User: My target is an antibiotic biosynthesis monooxygenase from Actinomycetes: MIARVAVWEPMPDDDRDWVLEAAAGVPGVHGAYHLVDPATGNGLSIAFFEDETAASAAREAIMERAKEIGWHDVPHPGPSSETKYQVMRRT

My starting design is a 90-residue minibinder: MLYIYNYGGDPSEVEIEDDDDAEFDSEEVERDGYTLNAVMYDDEDDDDDLVWAELWAGNKAVANARLRIPKGKRVSLERVAEAVLAVAAR

Where do they meet?

Reply: The structures and binding outcomes here all come from computation, and none from measurement. The target site spans a helical region including Arg59, Glu60, Met63, Lys67 and His72, a loop around Pro79, and strands carrying Arg4 and Ser80 to Lys84. The binder faces it mainly with its own strands. Each mutant is compared with the baseline, the best design so far.

User: What's the binding outcome of Trp56Tyr with Lys60Arg? Binder Trp56, on strand 5, rests against target Arg4, Glu82 and Lys84, and binder Lys60 against target Thr83.

Reply: A predicted reduction. The mutant has no reliable placement on the target. Tyrosine may cover those long side chains less well than tryptophan's broad ring, but either edit could be responsible.

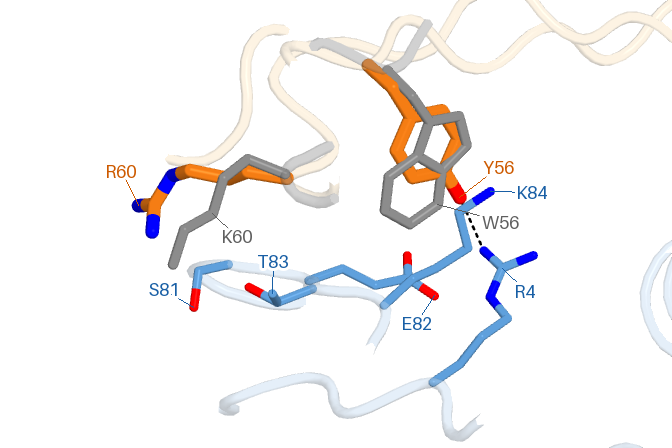
Trp56Tyr and Lys60Arg beside target Arg4 and Ser81 to Lys84, with old side chains gray, new ones orange and target residues blue. Here and below, any dashes link polar atoms that lie close in one sampled model; the discussion ignores those that don't recur across predictions.

User: Would ordering Arg90Gln give me a better binder? This terminal residue has no stable contact with the target.

Reply: No, an equivalent binder is predicted. Glutamine makes none either, which probably explains it, although binder Pro11 now meets target Pro75.

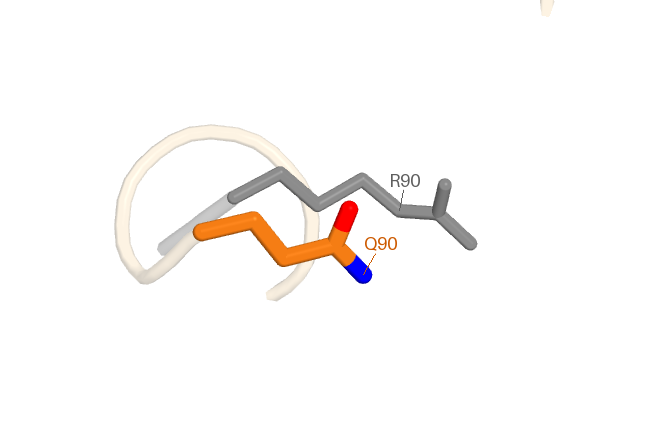
Arg90Gln, with the old binder overlaid on the new pose and no target residue nearby.

User: How would Tyr7Phe with Asn37Thr change the interaction? Binder loop residue Tyr7 grazes target Ser80 to Glu82, and Asn37, on binder strand 4, grazes target Arg59.

Reply: It likely wouldn't change it, by the prediction. The phenylalanine settles against target Pro79, Ser80 and Ser81, while the threonine stays marginal. The closer packing brings no evident net benefit.

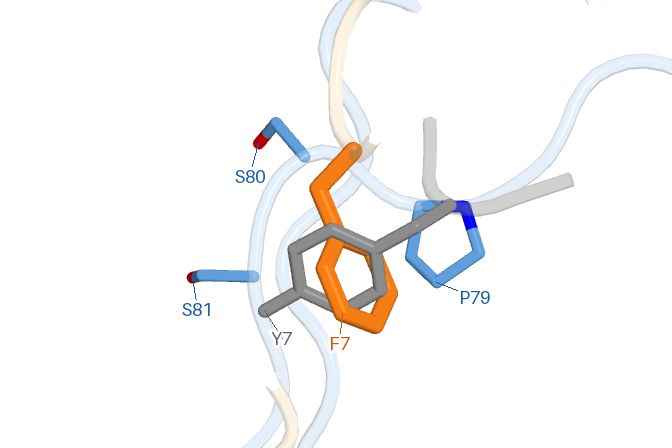
Tyr7Phe near target Pro79, Ser80 and Ser81, with the old binder overlaid on the new pose.

User: Do Asp46Ser, Asn59Glu and Lys60Glu disrupt association? In the binder's loops, Asp46 has no steady partner and Asn59 pairs backbones with target Lys84. Binder Lys60 touches target Thr83.

Reply: Yes, predicted association is severely disrupted, and no convincing complex forms. Adjacent new negative charges may repel target Glu82 and unsettle the backbone pairing, though no edit is isolated.

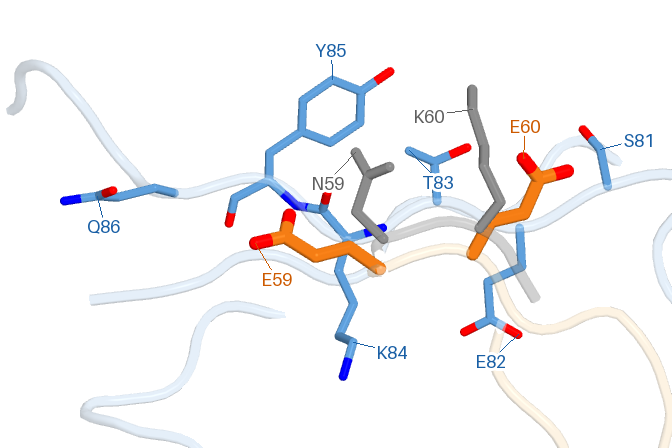
Asn59Glu and Lys60Glu overlaid on the baseline pose, beside target Ser81 to Gln86.

User: What do Asn37Asp, Asp42Asn and Arg68Phe do to affinity? The old residues lightly touch the target at Arg59, at Lys67, and at His72 and Asp73, respectively.

Reply: They leave predicted affinity about where it is. The aspartate forms a salt bridge with target Arg59 and the phenylalanine lies against target His72, while the asparagine has no lasting contact. An added salt bridge need not help, perhaps because both charges must shed water.

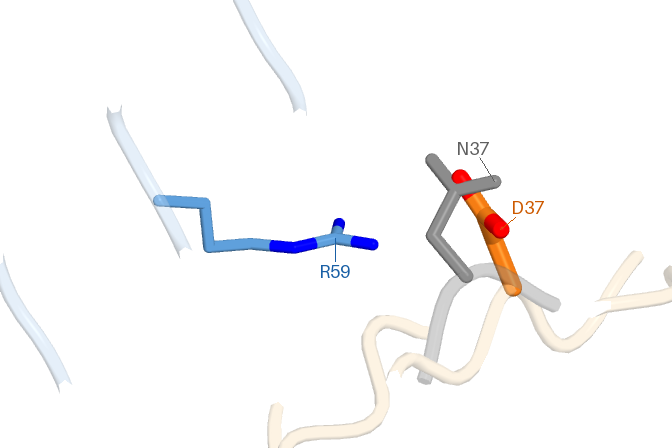
Asn37Asp beside target Arg59.

User: Is the Asp46Leu, Glu54Ile, Lys60Leu mutant an improvement over the baseline? Binder Glu54, on strand 5, forms salt bridges with target Arg4 and Arg59. Binder Asp46 is unengaged, and Lys60 touches target Thr83.

Reply: No, it's a large predicted step backward, with no dependable binding pose. Isoleucine cannot balance the arginines' charges, a plausible cause, though the leucines may contribute.

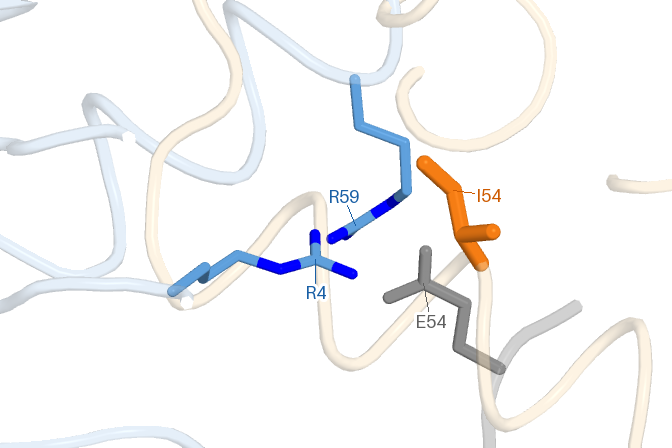
Glu54Ile overlaid on the baseline pose, beside target Arg4 and Arg59.

User: What's the outcome of Trp52Tyr with Arg68Phe? Trp52, on binder strand 5, contacts target Met63. Arg68, on binder strand 6, brushes target His72 and Asp73.

Reply: A predicted improvement, so both edits enter the baseline. The tyrosine contacts target Arg59 and Met63, and the phenylalanine target His72. Elsewhere, binder Tyr5 gains hydrogen bonds to the target backbone at Gly78 and Pro79. The smaller ring at 52 may let the sheet seat better, but neither edit appears alone.

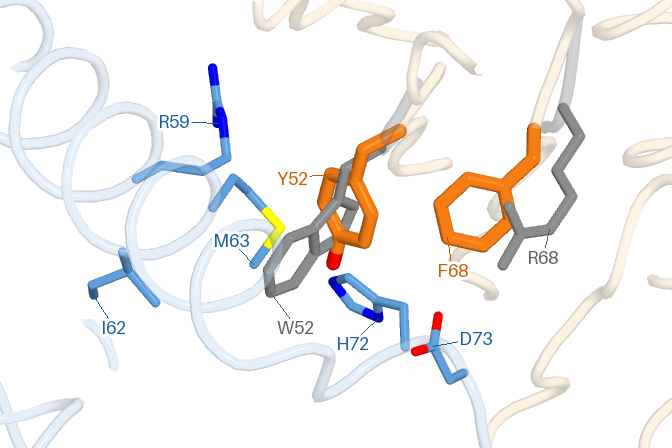
Trp52Tyr and Arg68Phe with target Arg59, Met63 and His72.

User: Would Asn6Lys, Val39Tyr and Tyr41Leu give me a better binder? In this baseline, binder Asn6 and Val39 lack steady target contacts, while Tyr41 lies on target Glu60 and Met63.

Reply: Yes, a better binder is predicted, and all are kept. On binder strand 4, Tyr39 reaches target Ser56, Arg59 and Glu60, and Leu41 meets target Met63. The lysine stays unengaged. Moving the large ring along the strand may fit the target helix better, with leucine suiting the nonpolar methionine.

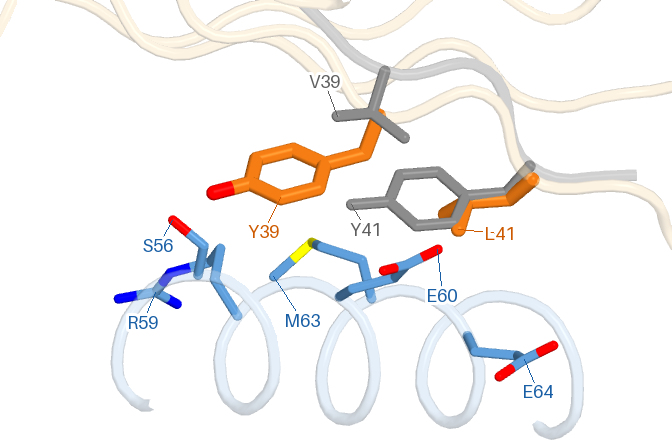
Val39Tyr and Tyr41Leu with target Ser56, Arg59, Glu60 and Met63.

User: How would Asp25Lys change the interaction? This binder loop residue is off the interface.

Reply: It is predicted to strengthen it, and joins the baseline. The lysine is off the interface too. Binder Trp56 gains contact with target Glu82, while binder Leu50 and Arg66 lose interactions with target His72. These shifts don't explain the gain, though reducing the binder's strong negative charge might matter.

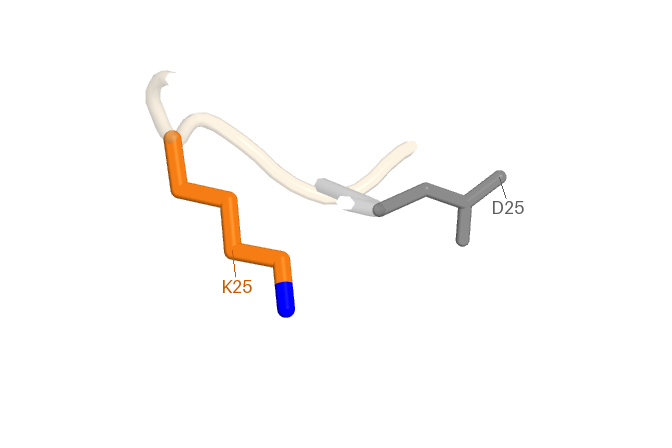
Asp25Lys, with the old binder overlaid on the new pose and no target residue nearby.

User: Does Asp19Val disrupt association? It is another binder loop aspartate without a target partner.

Reply: Yes, modelled association is weakened. Valine finds no partner either. Binder Leu41 loses target Glu60, and the interactions with target His72 return. The cause is unclear, but removing negative charge evidently doesn't always help.

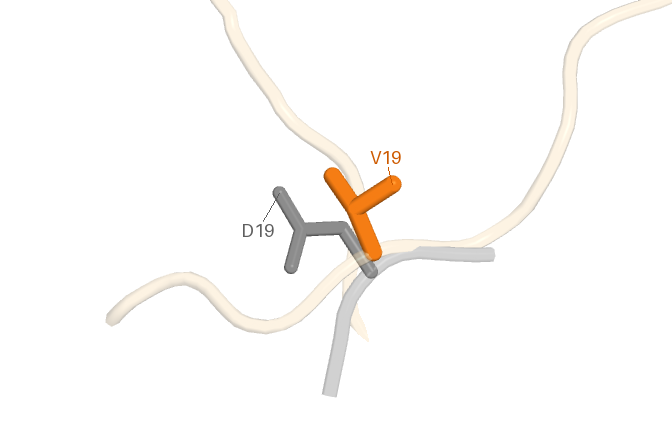
Asp19Val, with no target residue close enough to draw.

User: What do Lys60Arg and Asn64Glu do to affinity? On binder strand 6, Lys60 now only skims target Glu82 and Thr83, and Asn64 has no regular partner.

Reply: They reduce predicted affinity. Contacts at both positions stay much the same, but binder Tyr5 loses its packing against target Pro79, as does binder Trp56 against target Glu82. That suggests an indirect effect on seating.

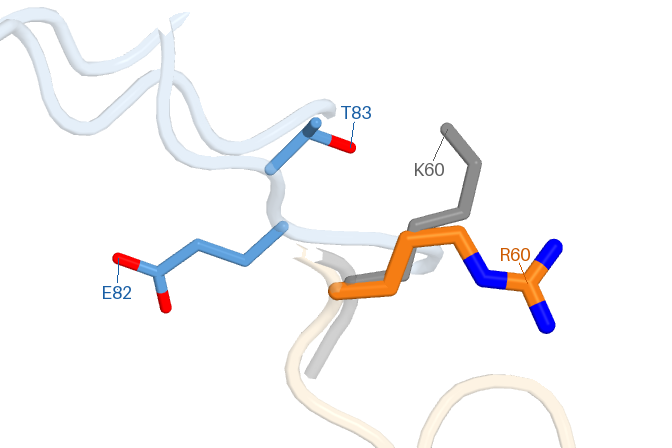
Lys60Arg beside target Glu82 and Thr83.

User: Is the Tyr7Thr, Gly8Tyr, Leu41Arg mutant an improvement? Binder Tyr7 lies along target Pro79 to Glu82, hydrogen bonding to the latter. Binder Gly8 pairs backbones with target Ser80, and binder Leu41 contacts target Glu60, Met63 and Glu64.

Reply: No, it's a major predicted step backward. The threonine only grazes the target, the backbone pairing disappears, and the arginine retains just target Glu64. Binder Tyr5 also loses its hydrogen bonds. The loop may need glycine's compactness, and a charged side chain probably suits methionine poorly, but the effects can't be separated.

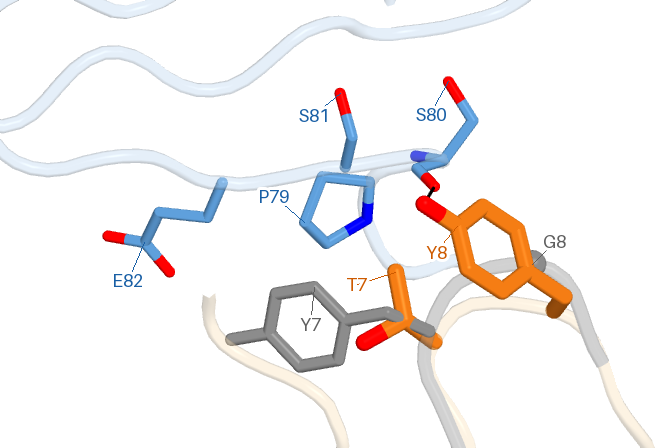
Tyr7Thr and Gly8Tyr beside target Pro79 to Glu82.

User: What's the binding outcome of Phe68Leu? That ring rests on target His72.

Reply: A predicted reduction. Leucine hardly reaches the histidine, and binder Glu54 loses packing against target Arg59. This single edit suggests that a flat aromatic face suits the histidine better than a shorter, branched side chain.

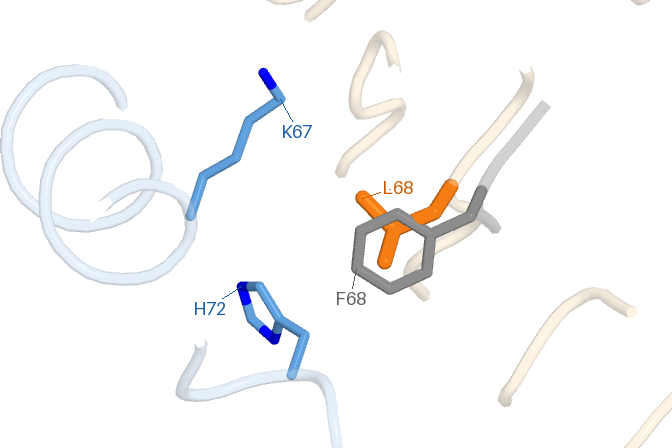
Phe68Leu with target Lys67 and His72.

User: Would ordering Asp46Tyr, Trp56Arg and Lys60Tyr give me a better binder? Binder Asp46 now has a salt bridge to target Lys67. Binder Trp56 covers target Arg4, Glu82 and Lys84, and binder Lys60 skims target Glu82 and Thr83.

Reply: No, a far worse binder is predicted, with no credible docked arrangement. Arginine at 56 may be repelled by target Arg4 and Lys84, and tyrosine at 46 cannot keep a salt bridge. Any of the edits could contribute.

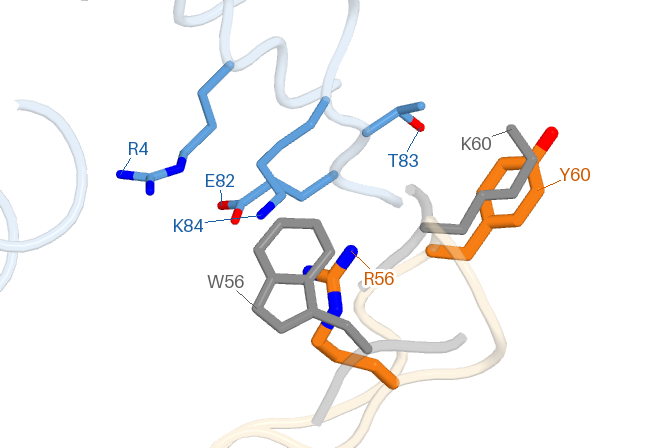
Trp56Arg and Lys60Tyr with target Arg4, Glu82, Thr83 and Lys84.

User: How would Pro11Glu change the interaction? This binder loop proline has no persistent target contact.

Reply: It likely wouldn't change it, according to the prediction. The glutamate brushes target Pro75, and binder Arg66 gains a hydrogen bond to the backbone of target His72. The position seems peripheral, and the baseline keeps proline.

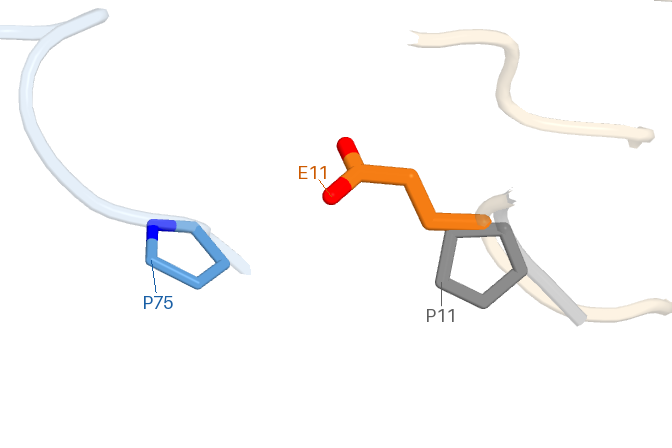
Pro11Glu beside target Pro75.

User: Does Tyr5Glu disrupt association? Tyr5, on binder strand 1, lies against target Gly78 and Pro79 and hydrogen bonds to their backbone.

Reply: Yes, computed association is weakened. Glutamate merely grazes target His76, and binder Leu41 loses target Glu60. The target loop probably favors tyrosine's ring and hydrogen-donating hydroxyl, both of which glutamate lacks.

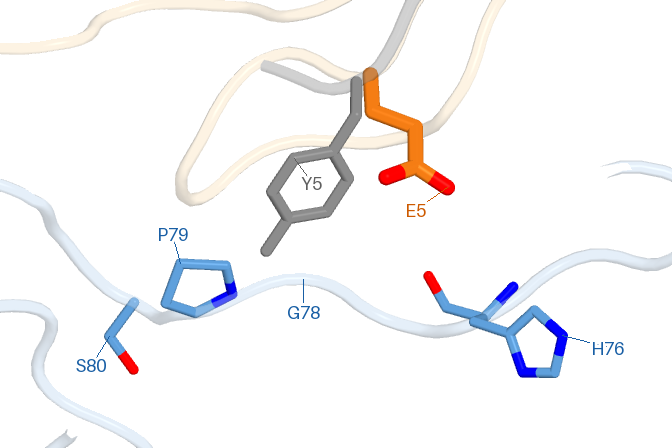
Tyr5Glu with target His76, Gly78, Pro79 and Ser80.

User: What do Leu50Glu and Ala61His do to affinity? Leu50, on binder strand 5, leans on target Lys67. Ala61, on binder strand 6, pairs backbones with target Glu82.

Reply: They sharply reduce predicted affinity. The histidine keeps the pairing and even adds a hydrogen bond to target Glu82, but the glutamate scarcely touches target Lys67, and binder Tyr5 loses its bonds to the target loop. Added bulk at 61 or lost nonpolar packing at 50 may shift the sheet.

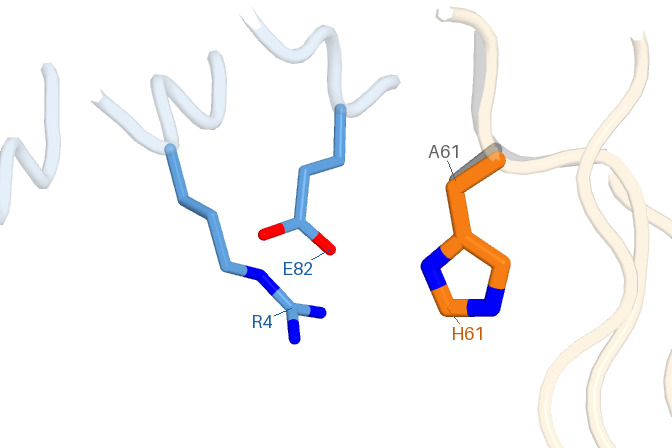
Ala61His beside target Arg4 and Glu82.

User: Is the Val51Leu, Val62Leu, Leu67Gln, Val84Thr mutant an improvement? Val84 is in the binder's helix, the others are on strands 5 and 6, and none steadily touches the target.

Reply: Yes, a predicted improvement, and it becomes the baseline. The new residues stay off the interface, while binder Arg66 gains a hydrogen bond to the backbone of target His72. A subtle adjustment of the fold is possible, but the contacts don't establish a cause.

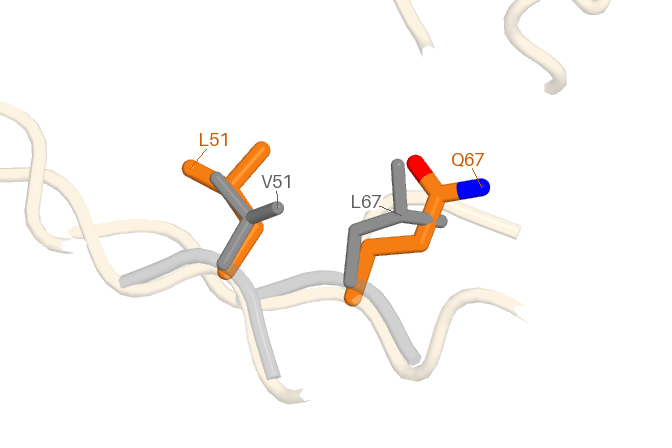
Val51Leu and Leu67Gln, with no target residue close enough to draw.

User: Which design is best overall?

Reply: That mutant, which is predicted to bind far better than the starting design: MLYIYKYGGDPSEVEIEDDDDAEFKSEEVERDGYTLNAYMLDDEDDDDDLLYAELWAGNKALANARQFIPKGKRVSLERVAEATLAVAAR

It carries Asn6Lys, Asp25Lys, Val39Tyr, Tyr41Leu, Val51Leu, Trp52Tyr, Val62Leu, Leu67Gln, Arg68Phe and Val84Thr.

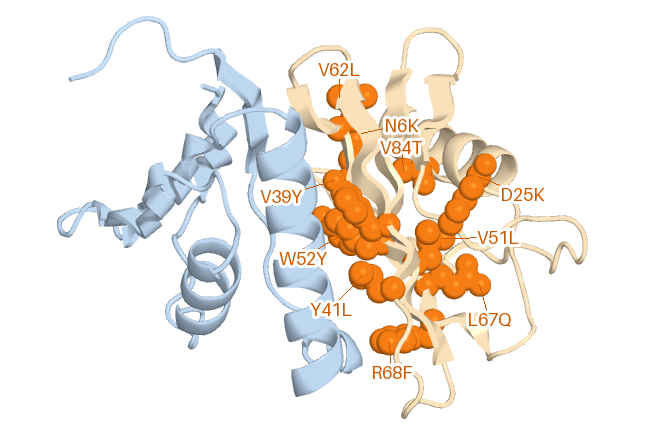
The final complex, with the target pale blue, the binder pale orange and side chains that differ from the start as orange spheres.

User: What does this target want from a binder?

Reply: Along the target's loop and strand, from Gly78 to Lys84, the predictions favor backbone pairing through binder Gly8, Asn59 and Ala61, flanked by aromatics: tyrosine at 5, a ring at 7 and tryptophan at 56. They also favor an acid at binder position 54, between target Arg4 and Arg59.

Against the target's helical region, they favor binder Tyr39, Leu41 and Tyr52 around target Arg59 to Met63, binder Asp46 and Leu50 at target Lys67, and binder Arg66 and Phe68 at target His72.

They disfavor charged replacements at binder positions 5, 41, 50 and 56, bulk at 8 and 61, acids at 59 and 60, a nonpolar residue at 54, and leucine at 68. Of these warnings, only those at 5 and 68 rest on single edits. Positions off the interface also move predicted binding in both directions, so a new contact alone is a poor guide to a better design.